Designing an antibody against a PqqD family protein

The site on this PqqD family protein poses a mixed chemical problem. Oily side chains on its strands and helices lie among lysines, aspartates and polar loops, so a binder must cover the greasy parts without stranding charges or hydrogen-bonding groups. Our binder is an antibody Fv with heavy (VH) and light (VL) variable domains. All structures and binding outcomes here come from computation, and none has been measured.

The target sequence is MKIKKGFILKSVSDKFIVVPVGEEAVNFNGLMTLNKSGKLLFEALQQESTIESLTELVMEKYEIDQRTAKLDVESFVKKLKDKQIIE

The starting design is VH: QVQLVQSGAEVKKPGSSVKVSCKASGGNFNYFLISWVRQAPGQGLEWMGWILPINPYKNYAQKFQGRVIITADESSNTAYMELNSLKSEDTAVYYCAKLEDLEGPPRSLFVELILLIWGQGTMVTVSS VL: DIVLTQTPLSLPVSLGDQASISCRSSQSLLDSDGDTYLHWYLQKPGQSPKLLIYKVSNRFSGVPDRFSGSGSGTDFTLKISRVEAEDLGVYFCSQSTDFLRYTFGAGTKLELK

Modelled complex:
Amino acid sequence: MKIKKGFILKSVSDKFIVVPVGEEAVNFNGLMTLNKSGKLLFEALQQESTIESLTELVMEKYEIDQRTAKLDVESFVKKLKDKQIIE
Amino acid sequence: QVQLVQSGAEVKKPGSSVKVSCKASGGNFNYFLISWVRQAPGQGLEWMGWILPINPYKNYAQKFQGRVIITADESSNTAYMELNSLKSEDTAVYYCAKLEDLEGPPRSLFVELILLIWGQGTMVTVSS
Amino acid sequence: DIVLTQTPLSLPVSLGDQASISCRSSQSLLDSDGDTYLHWYLQKPGQSPKLLIYKVSNRFSGVPDRFSGSGSGTDFTLKISRVEAEDLGVYFCSQSTDFLRYTFGAGTKLELK
Repeated sequence: MKIKKGFILKSVSDKFIVVPVGEEAVNFNGLMTLNKSGKLLFEALQQESTIESLTELVMEKYEIDQRTAKLDVESFVKKLKDKQIIE
Repeated sequence: QVQLVQSGAEVKKPGSSVKVSCKASGGNFNYFLISWVRQAPGQGLEWMGWILPINPYKNYAQKFQGRVIITADESSNTAYMELNSLKSEDTAVYYCAKLEDLEGPPRSLFVELILLIWGQGTMVTVSS
Repeated sequence: DIVLTQTPLSLPVSLGDQASISCRSSQSLLDSDGDTYLHWYLQKPGQSPKLLIYKVSNRFSGVPDRFSGSGSGTDFTLKISRVEAEDLGVYFCSQSTDFLRYTFGAGTKLELK
């Protein structure tokens, strides 16, 4: 799974806004805002990624157990899929 | 402390346009997510759209698409809402409001923004 | 569009009464992130709306503990354990589930009998 072309991050103070560009600017009618941890995963998803690779990334950056990290990653990925931001 | 101060009341004829201003203070305007909400007399609240000035990036409610223009002027820290082709049913108080993150969720990777800081409202009356 | 239906539209009370206001959504407000984006505002006469409760049950800073919110999915309730004169006004539920594209309930007027 990978972020669709046409979605970029803009830094806004301490937050990060997912902005549609190009063809996605016509089709995507919304606003999504990420914190620093969400930015980390969004940037990783610029390359082909799996739930497992994203979970390892979160565990590496934060001192949390695998189960918690996996639930957080699954929730994040589900929201991106539901909003049609990843393919 | 963020404050939003709106322009004064206006009386307009049907078919004309109105442009309401919303001057922000107490922070960095380019990072303010400003929403416009109206309230007809004795009625509920109706969201019209929002703008993020820095990009700018904006979104309109479907009901107002094609009639509303939301803009921002970074040099004056002012957002504007222009409503065209006015009808008597557009008589309302028009509010600007800043979306604010109240508390970052401990494990959420998303920021949810809440309509927290409201301007005082601008009465727009449309009558012949 | 997500439609919010409030009941009652008018709620006459005596000071000291318990009050309960319902908000029903046309679809679930539970987001895929696990949070539920239903909020409550109070608008006193001649004033802008003020945030009371965000995300179902979280009281905004300075809101007295006599206000409580509850519910899930499509059904939500705001309760006031003992109504005071400063609580009179119109209560709105709102939702921000779909990309901050807000919709609001029609309002419930809390007024003296």

Numbering runs sequentially along each chain. Antibody residues are introduced with VH or VL, and other numbered residues are the target's. Each variant is compared with the parent, the best design up to that point.

What happens on changing VH asparagine 55 to tyrosine and VH phenylalanine 110 to leucine? The asparagine grazes Val19, while the phenylalanine rests against Met32, Leu34, Phe76 and Lys79. Predicted binding hardly moves, and the parent stays. Tyrosine reaches Lys10, Ile17 and the Ser11 backbone, but leucine loses Leu34, so gains and losses may cancel.

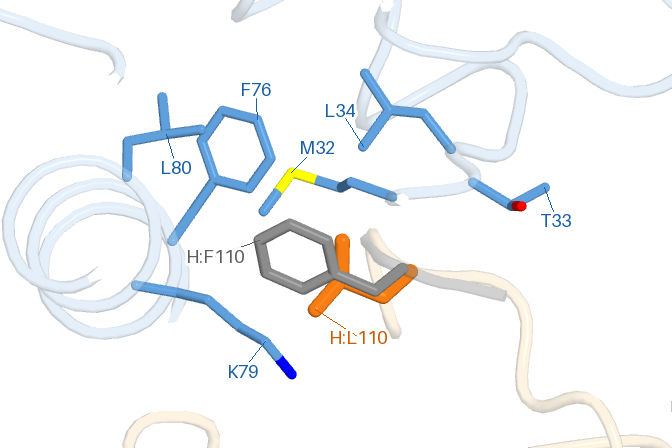
VH phenylalanine 110 (gray) to leucine (orange), with target residues including Met32, Leu34, Phe76 and Lys79 in blue. Each close-up shows one of several predicted models, with close polar atoms joined by dashes; the discussion ignores those that don't recur across predictions.

How about VH phenylalanine 110 to tryptophan, with VL phenylalanine 99 to glycine? The first occupies that same hydrophobic patch, and the second covers Phe28, Gly30, Leu31, Met32 and Lys83. The variant is predicted to bind about as well and is set aside. Tryptophan keeps the patch and adds Leu80, perhaps offsetting the packing that glycine gives up.

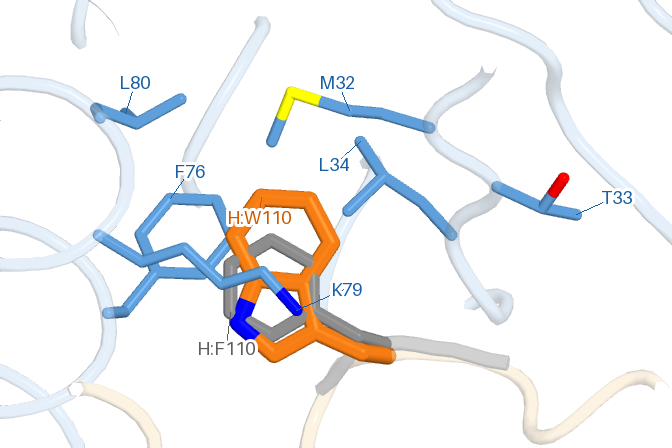
VH phenylalanine 110 to tryptophan, near Met32, Leu34, Phe76, Lys79 and Leu80.

What follows from changing VH tyrosine 31, which lies against Val12 and Ser13, to aspartate? This replacement is predicted to boost binding and enters the parent. Aspartate touches the same residues, so its contacts do not explain the gain. A small acid may simply suit this lysine-rich target.

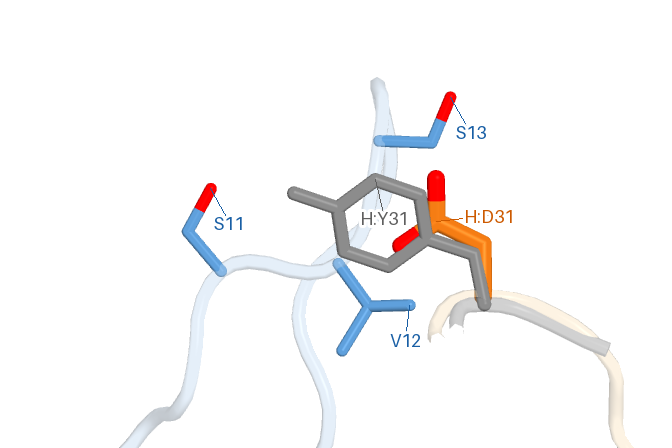
VH tyrosine 31 to aspartate, beside Ser11, Val12 and Ser13.

Next, what of VH serine 108 to valine and VL phenylalanine 99 to tryptophan? The serine makes a backbone hydrogen bond with Asn35, and the phenylalanine spans Phe28, Gly30, Met32 and Lys83. The pair is predicted to diminish binding and is dropped. Tryptophan adds Leu31, but valine loses the hydrogen bond, a possible cost.

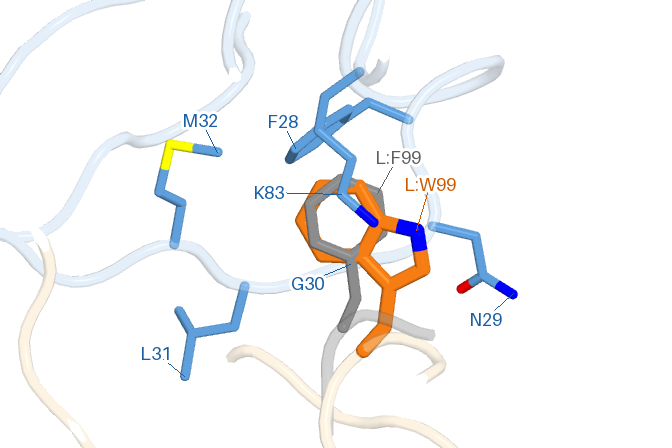
VL phenylalanine 99 to tryptophan, by Phe28, Gly30, Leu31, Met32 and Lys83.

Does changing VH isoleucine 54 to valine matter? The isoleucine only brushes Val12. Predicted binding is essentially unchanged, so the parent stands. Valine has no lasting contact, suggesting that the original touch contributes little.

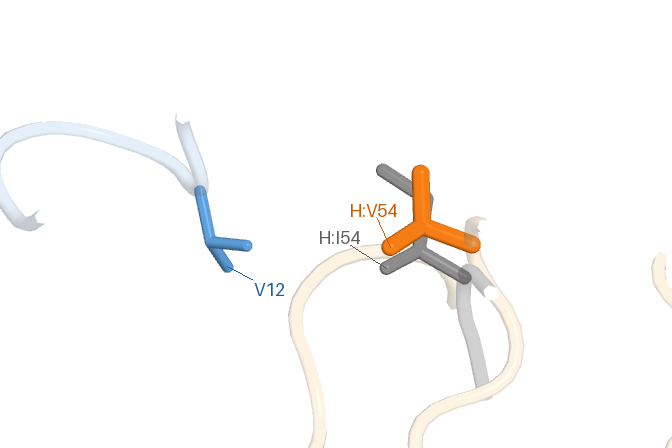
VH isoleucine 54 to valine, near Val12.

What about VH aspartate 31, against Val12 and Ser13, to phenylalanine? This variant is predicted to bind worse and is discarded. The ring keeps Val12 but loses Ser13, consistent with a preference for something small and polar here.

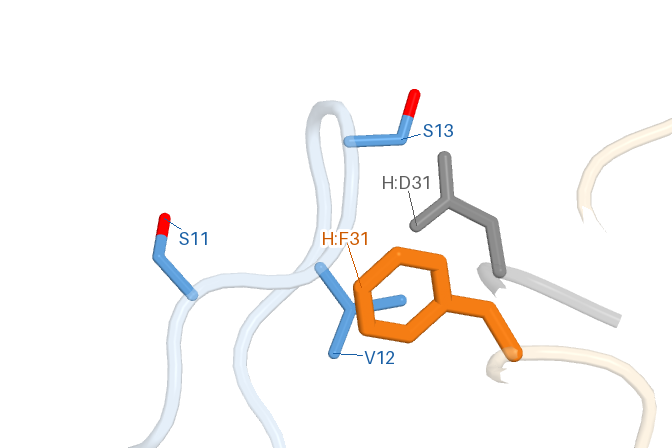
VH aspartate 31 to phenylalanine, beside Ser11, Val12 and Ser13.

Suppose we change VH arginine 107 to glutamine and VL aspartate 31 to phenylalanine? The arginine touches Thr68 and forms a salt bridge with Asp72, while the aspartate pairs with Lys79 and Lys83. The variant is predicted to bind far worse and is rejected. No reliable bound arrangement emerges. Losing these charge pairs is a plausible cause, though neither replacement is tested alone.

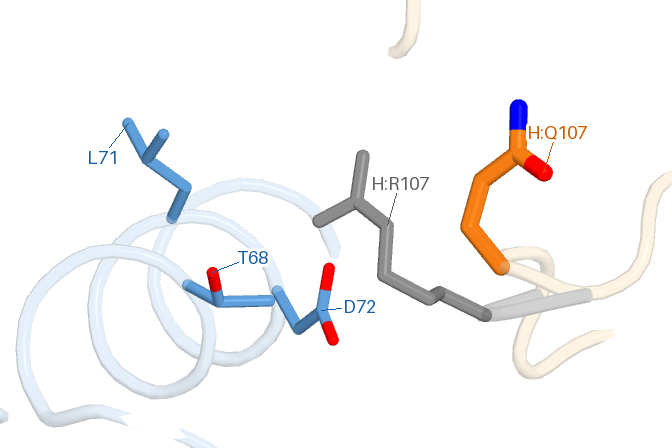
VH arginine 107 to glutamine, with Thr68, Leu71 and Asp72.

Where do VH asparagine 30 to arginine and VH leucine 113 to valine lead? The asparagine skims Val12, and the leucine skims Leu31 and Thr33. Together they are predicted to diminish binding, and neither is kept. Both new side chains lack stable contacts and VH Leu109 loses Gly38, but such small changes leave the cause unclear.

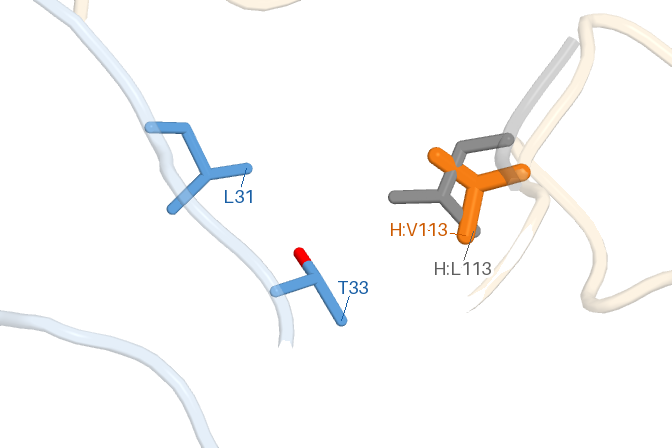
VH leucine 113 to valine, near Leu31 and Thr33.

What comes of VH tyrosine 57 to serine and VH asparagine 59 to phenylalanine? The tyrosine lies on Pro20, Gly30 and Leu31 and hydrogen-bonds to the Gly30 backbone; the asparagine bonds to the Asn29 backbone. This variant is predicted to bind worse, leaving the parent in place. Serine merely grazes Val19, and phenylalanine touches Asn29 without bonding. The lost packing and hydrogen bonds probably both matter.

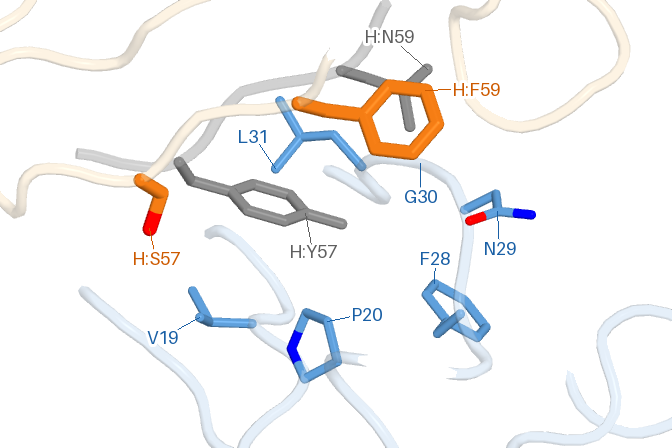
VH tyrosine 57 to serine and VH asparagine 59 to phenylalanine, around Pro20, Asn29, Gly30 and Leu31.

How does the interface respond to VH asparagine 55 to leucine and VL phenylalanine 99 to asparagine? The first lightly touches Lys10 and Val19, and the second sits on Phe28, Gly30, Met32 and Lys83. The pair is predicted to boost binding, and both carry forward. Leucine settles against Lys10. The new asparagine hydrogen-bonds to Lys83 and the Asn29 backbone, and its own backbone bonds to that of Leu31. An amide may satisfy this polar loop as a ring cannot, though the credit cannot be divided.

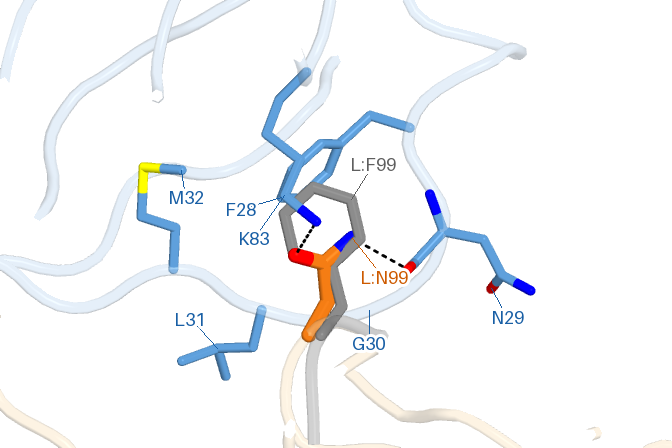
VL phenylalanine 99 to asparagine, among Phe28, Asn29, Gly30, Leu31 and Lys83.

What if we make VH glutamate 103 to aspartate and VH leucine 109 to glycine? The glutamate has no persistent contact. The leucine meets Ser37, Gly38 and Phe76 and bonds backbone to backbone with Asn35. The variant is predicted to bind better and becomes the parent. Aspartate also stays clear of the target. Glycine keeps the Asn35 bond and adds one to Ser37, while the VH Pro106 backbone now bonds to both and VH Ser108 lets go of Asn35. Removing bulk may let the loop reseat itself, although either replacement could contribute.

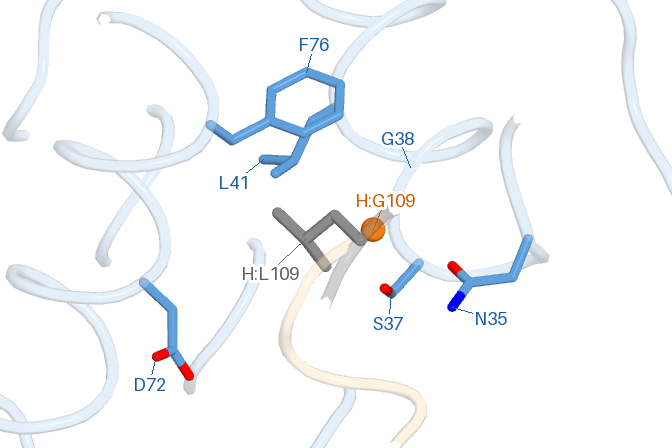
VH leucine 109 to glycine, by Asn35, Ser37, Gly38 and Phe76.

Now, what about VH isoleucine 54 to leucine with VH phenylalanine 110 to alanine? The isoleucine brushes Val12, and the phenylalanine still covers Met32, Leu34, Phe76 and Lys79. The pair is predicted to diminish binding sharply and is abandoned. Leucine remains peripheral, while alanine retains only Lys79. Uncovering the hydrophobic patch is the likelier cause.

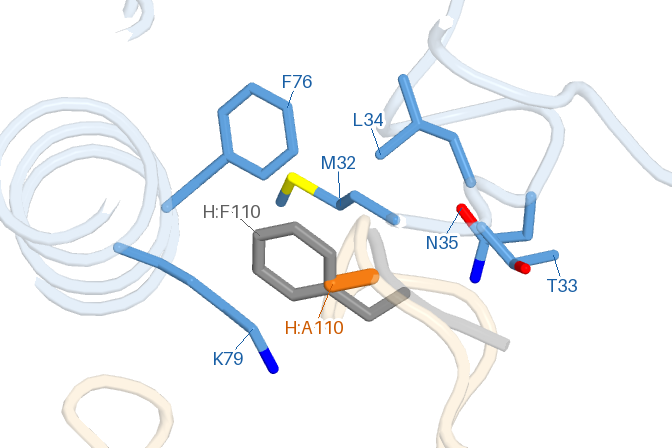
VH phenylalanine 110 to alanine, facing Met32, Leu34, Phe76 and Lys79.

What is the effect of VH proline 105 to leucine and VL threonine 97 to valine? These graze Asn35 and Lys83, respectively. Predicted binding stays level, and the parent is retained. The new side chains make the same faint contacts, so extra hydrophobicity seems to find little use here.

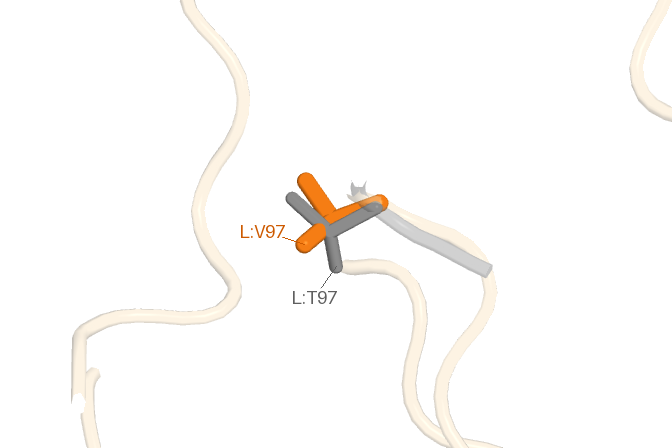
VL threonine 97 to valine, with no target residue near enough to draw.

How do VH leucine 55 to histidine and VH phenylalanine 110 to lysine fare? The leucine rests on Lys10 and Val19, and the phenylalanine on its usual patch. This variant is predicted to bind much worse and is not kept. Histidine's contacts are faint, and lysine trades the patch for a hydrogen bond to Ser75. A positive charge probably suits neither the oily surface nor nearby Lys79.

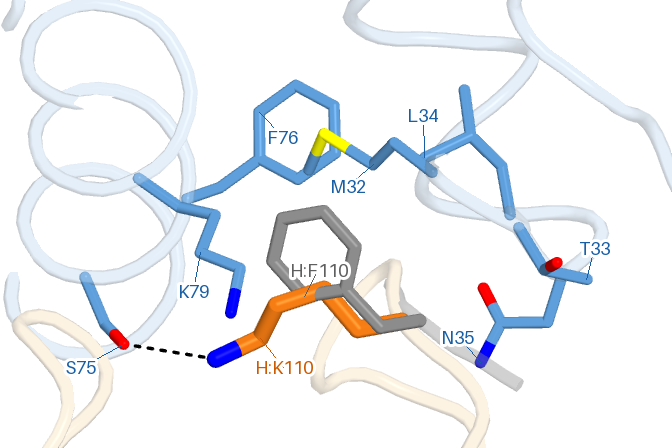
VH phenylalanine 110 to lysine, near Met32, Leu34, Ser75, Phe76 and Lys79.

And VH aspartate 31 to lysine, with VL arginine 101 to tyrosine? By now the aspartate touches Val12 and hydrogen-bonds to Ser13, while the arginine touches Gly30 and bonds to Asn29. The combination is predicted to diminish binding, so the parent holds. Lysine keeps its neighbours without the bond, and tyrosine disengages. Either polar loss could be responsible.

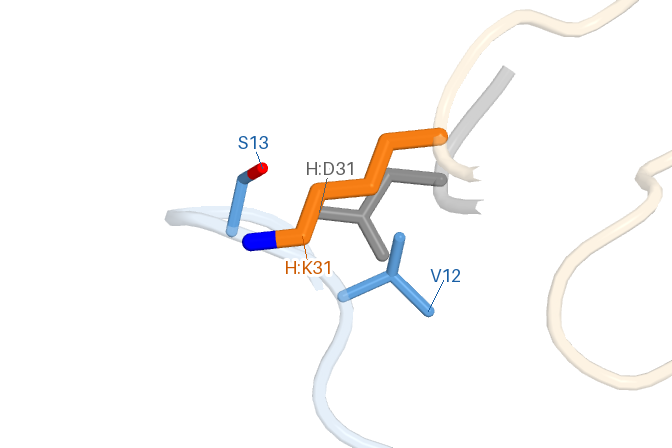
VH aspartate 31 to lysine, beside Val12 and Ser13.

What results from VH arginine 107 to histidine and VL leucine 100 to valine? The arginine lies against Asp72, and the leucine against Leu31. The variant is predicted to bind worse and is passed over. Histidine gains Tyr62, Ile64 and a hydrogen bond to Asp72, and valine adds Gly30. These gains do not explain the result, though VH Trp50 and VH Leu113 lose some packing.

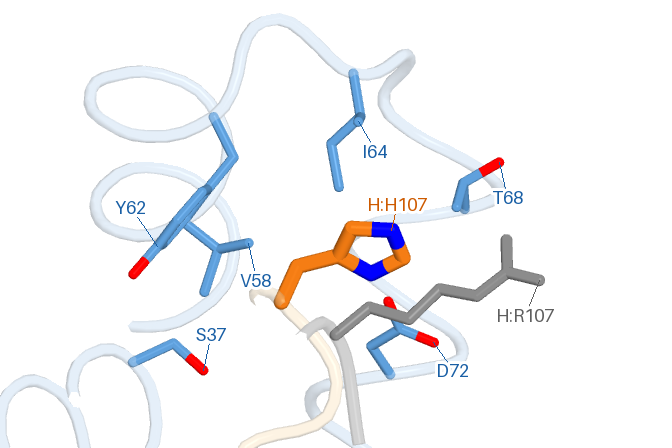
VH arginine 107 to histidine, with Tyr62, Ile64 and Asp72.

The best design combines VH tyrosine 31 to aspartate, asparagine 55 to leucine, glutamate 103 to aspartate and leucine 109 to glycine with VL phenylalanine 99 to asparagine. It is predicted to bind far better than the starting design, with a confidently modelled interface.

Its sequence is VH: QVQLVQSGAEVKKPGSSVKVSCKASGGNFNDFLISWVRQAPGQGLEWMGWILPILPYKNYAQKFQGRVIITADESSNTAYMELNSLKSEDTAVYYCAKLEDLDGPPRSGFVELILLIWGQGTMVTVSS VL: DIVLTQTPLSLPVSLGDQASISCRSSQSLLDSDGDTYLHWYLQKPGQSPKLLIYKVSNRFSGVPDRFSGSGSGTDFTLKISRVEAEDLGVYFCSQSTDNLRYTFGAGTKLELK

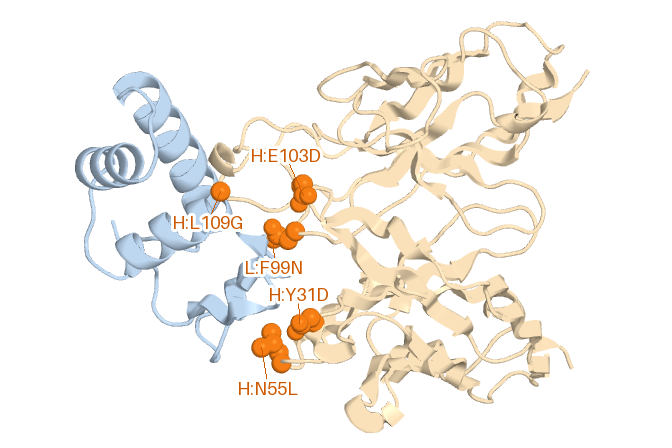
The final complex, with the target pale blue, the antibody pale orange and the side chains that differ from the start as orange spheres.

So what does this target want? The predictions favor a large hydrophobic side chain at VH 110, over Met32, Leu34 and Phe76, with VH Trp50 and VH Tyr57 around Gly30 and Leu31, and VH Leu55 on Lys10 and Val19. They favor backbone hydrogen bonds from VH Pro106, Gly109 and Val111 to the stretch from Thr33 to Ser37. Polar spots appear to want matching partners: aspartate at VH 31 by Ser13, asparagine at VH 59 and VL 99 and arginine at VL 101 by Asn29, aspartates at VL 31 and 33 by Lys79, and arginine at VH 107 by Asp72. Much of this evidence comes from paired replacements, but it argues against a tiny or charged residue at VH 110, an aromatic ring at VH 31, and giving up polar partners for bulk.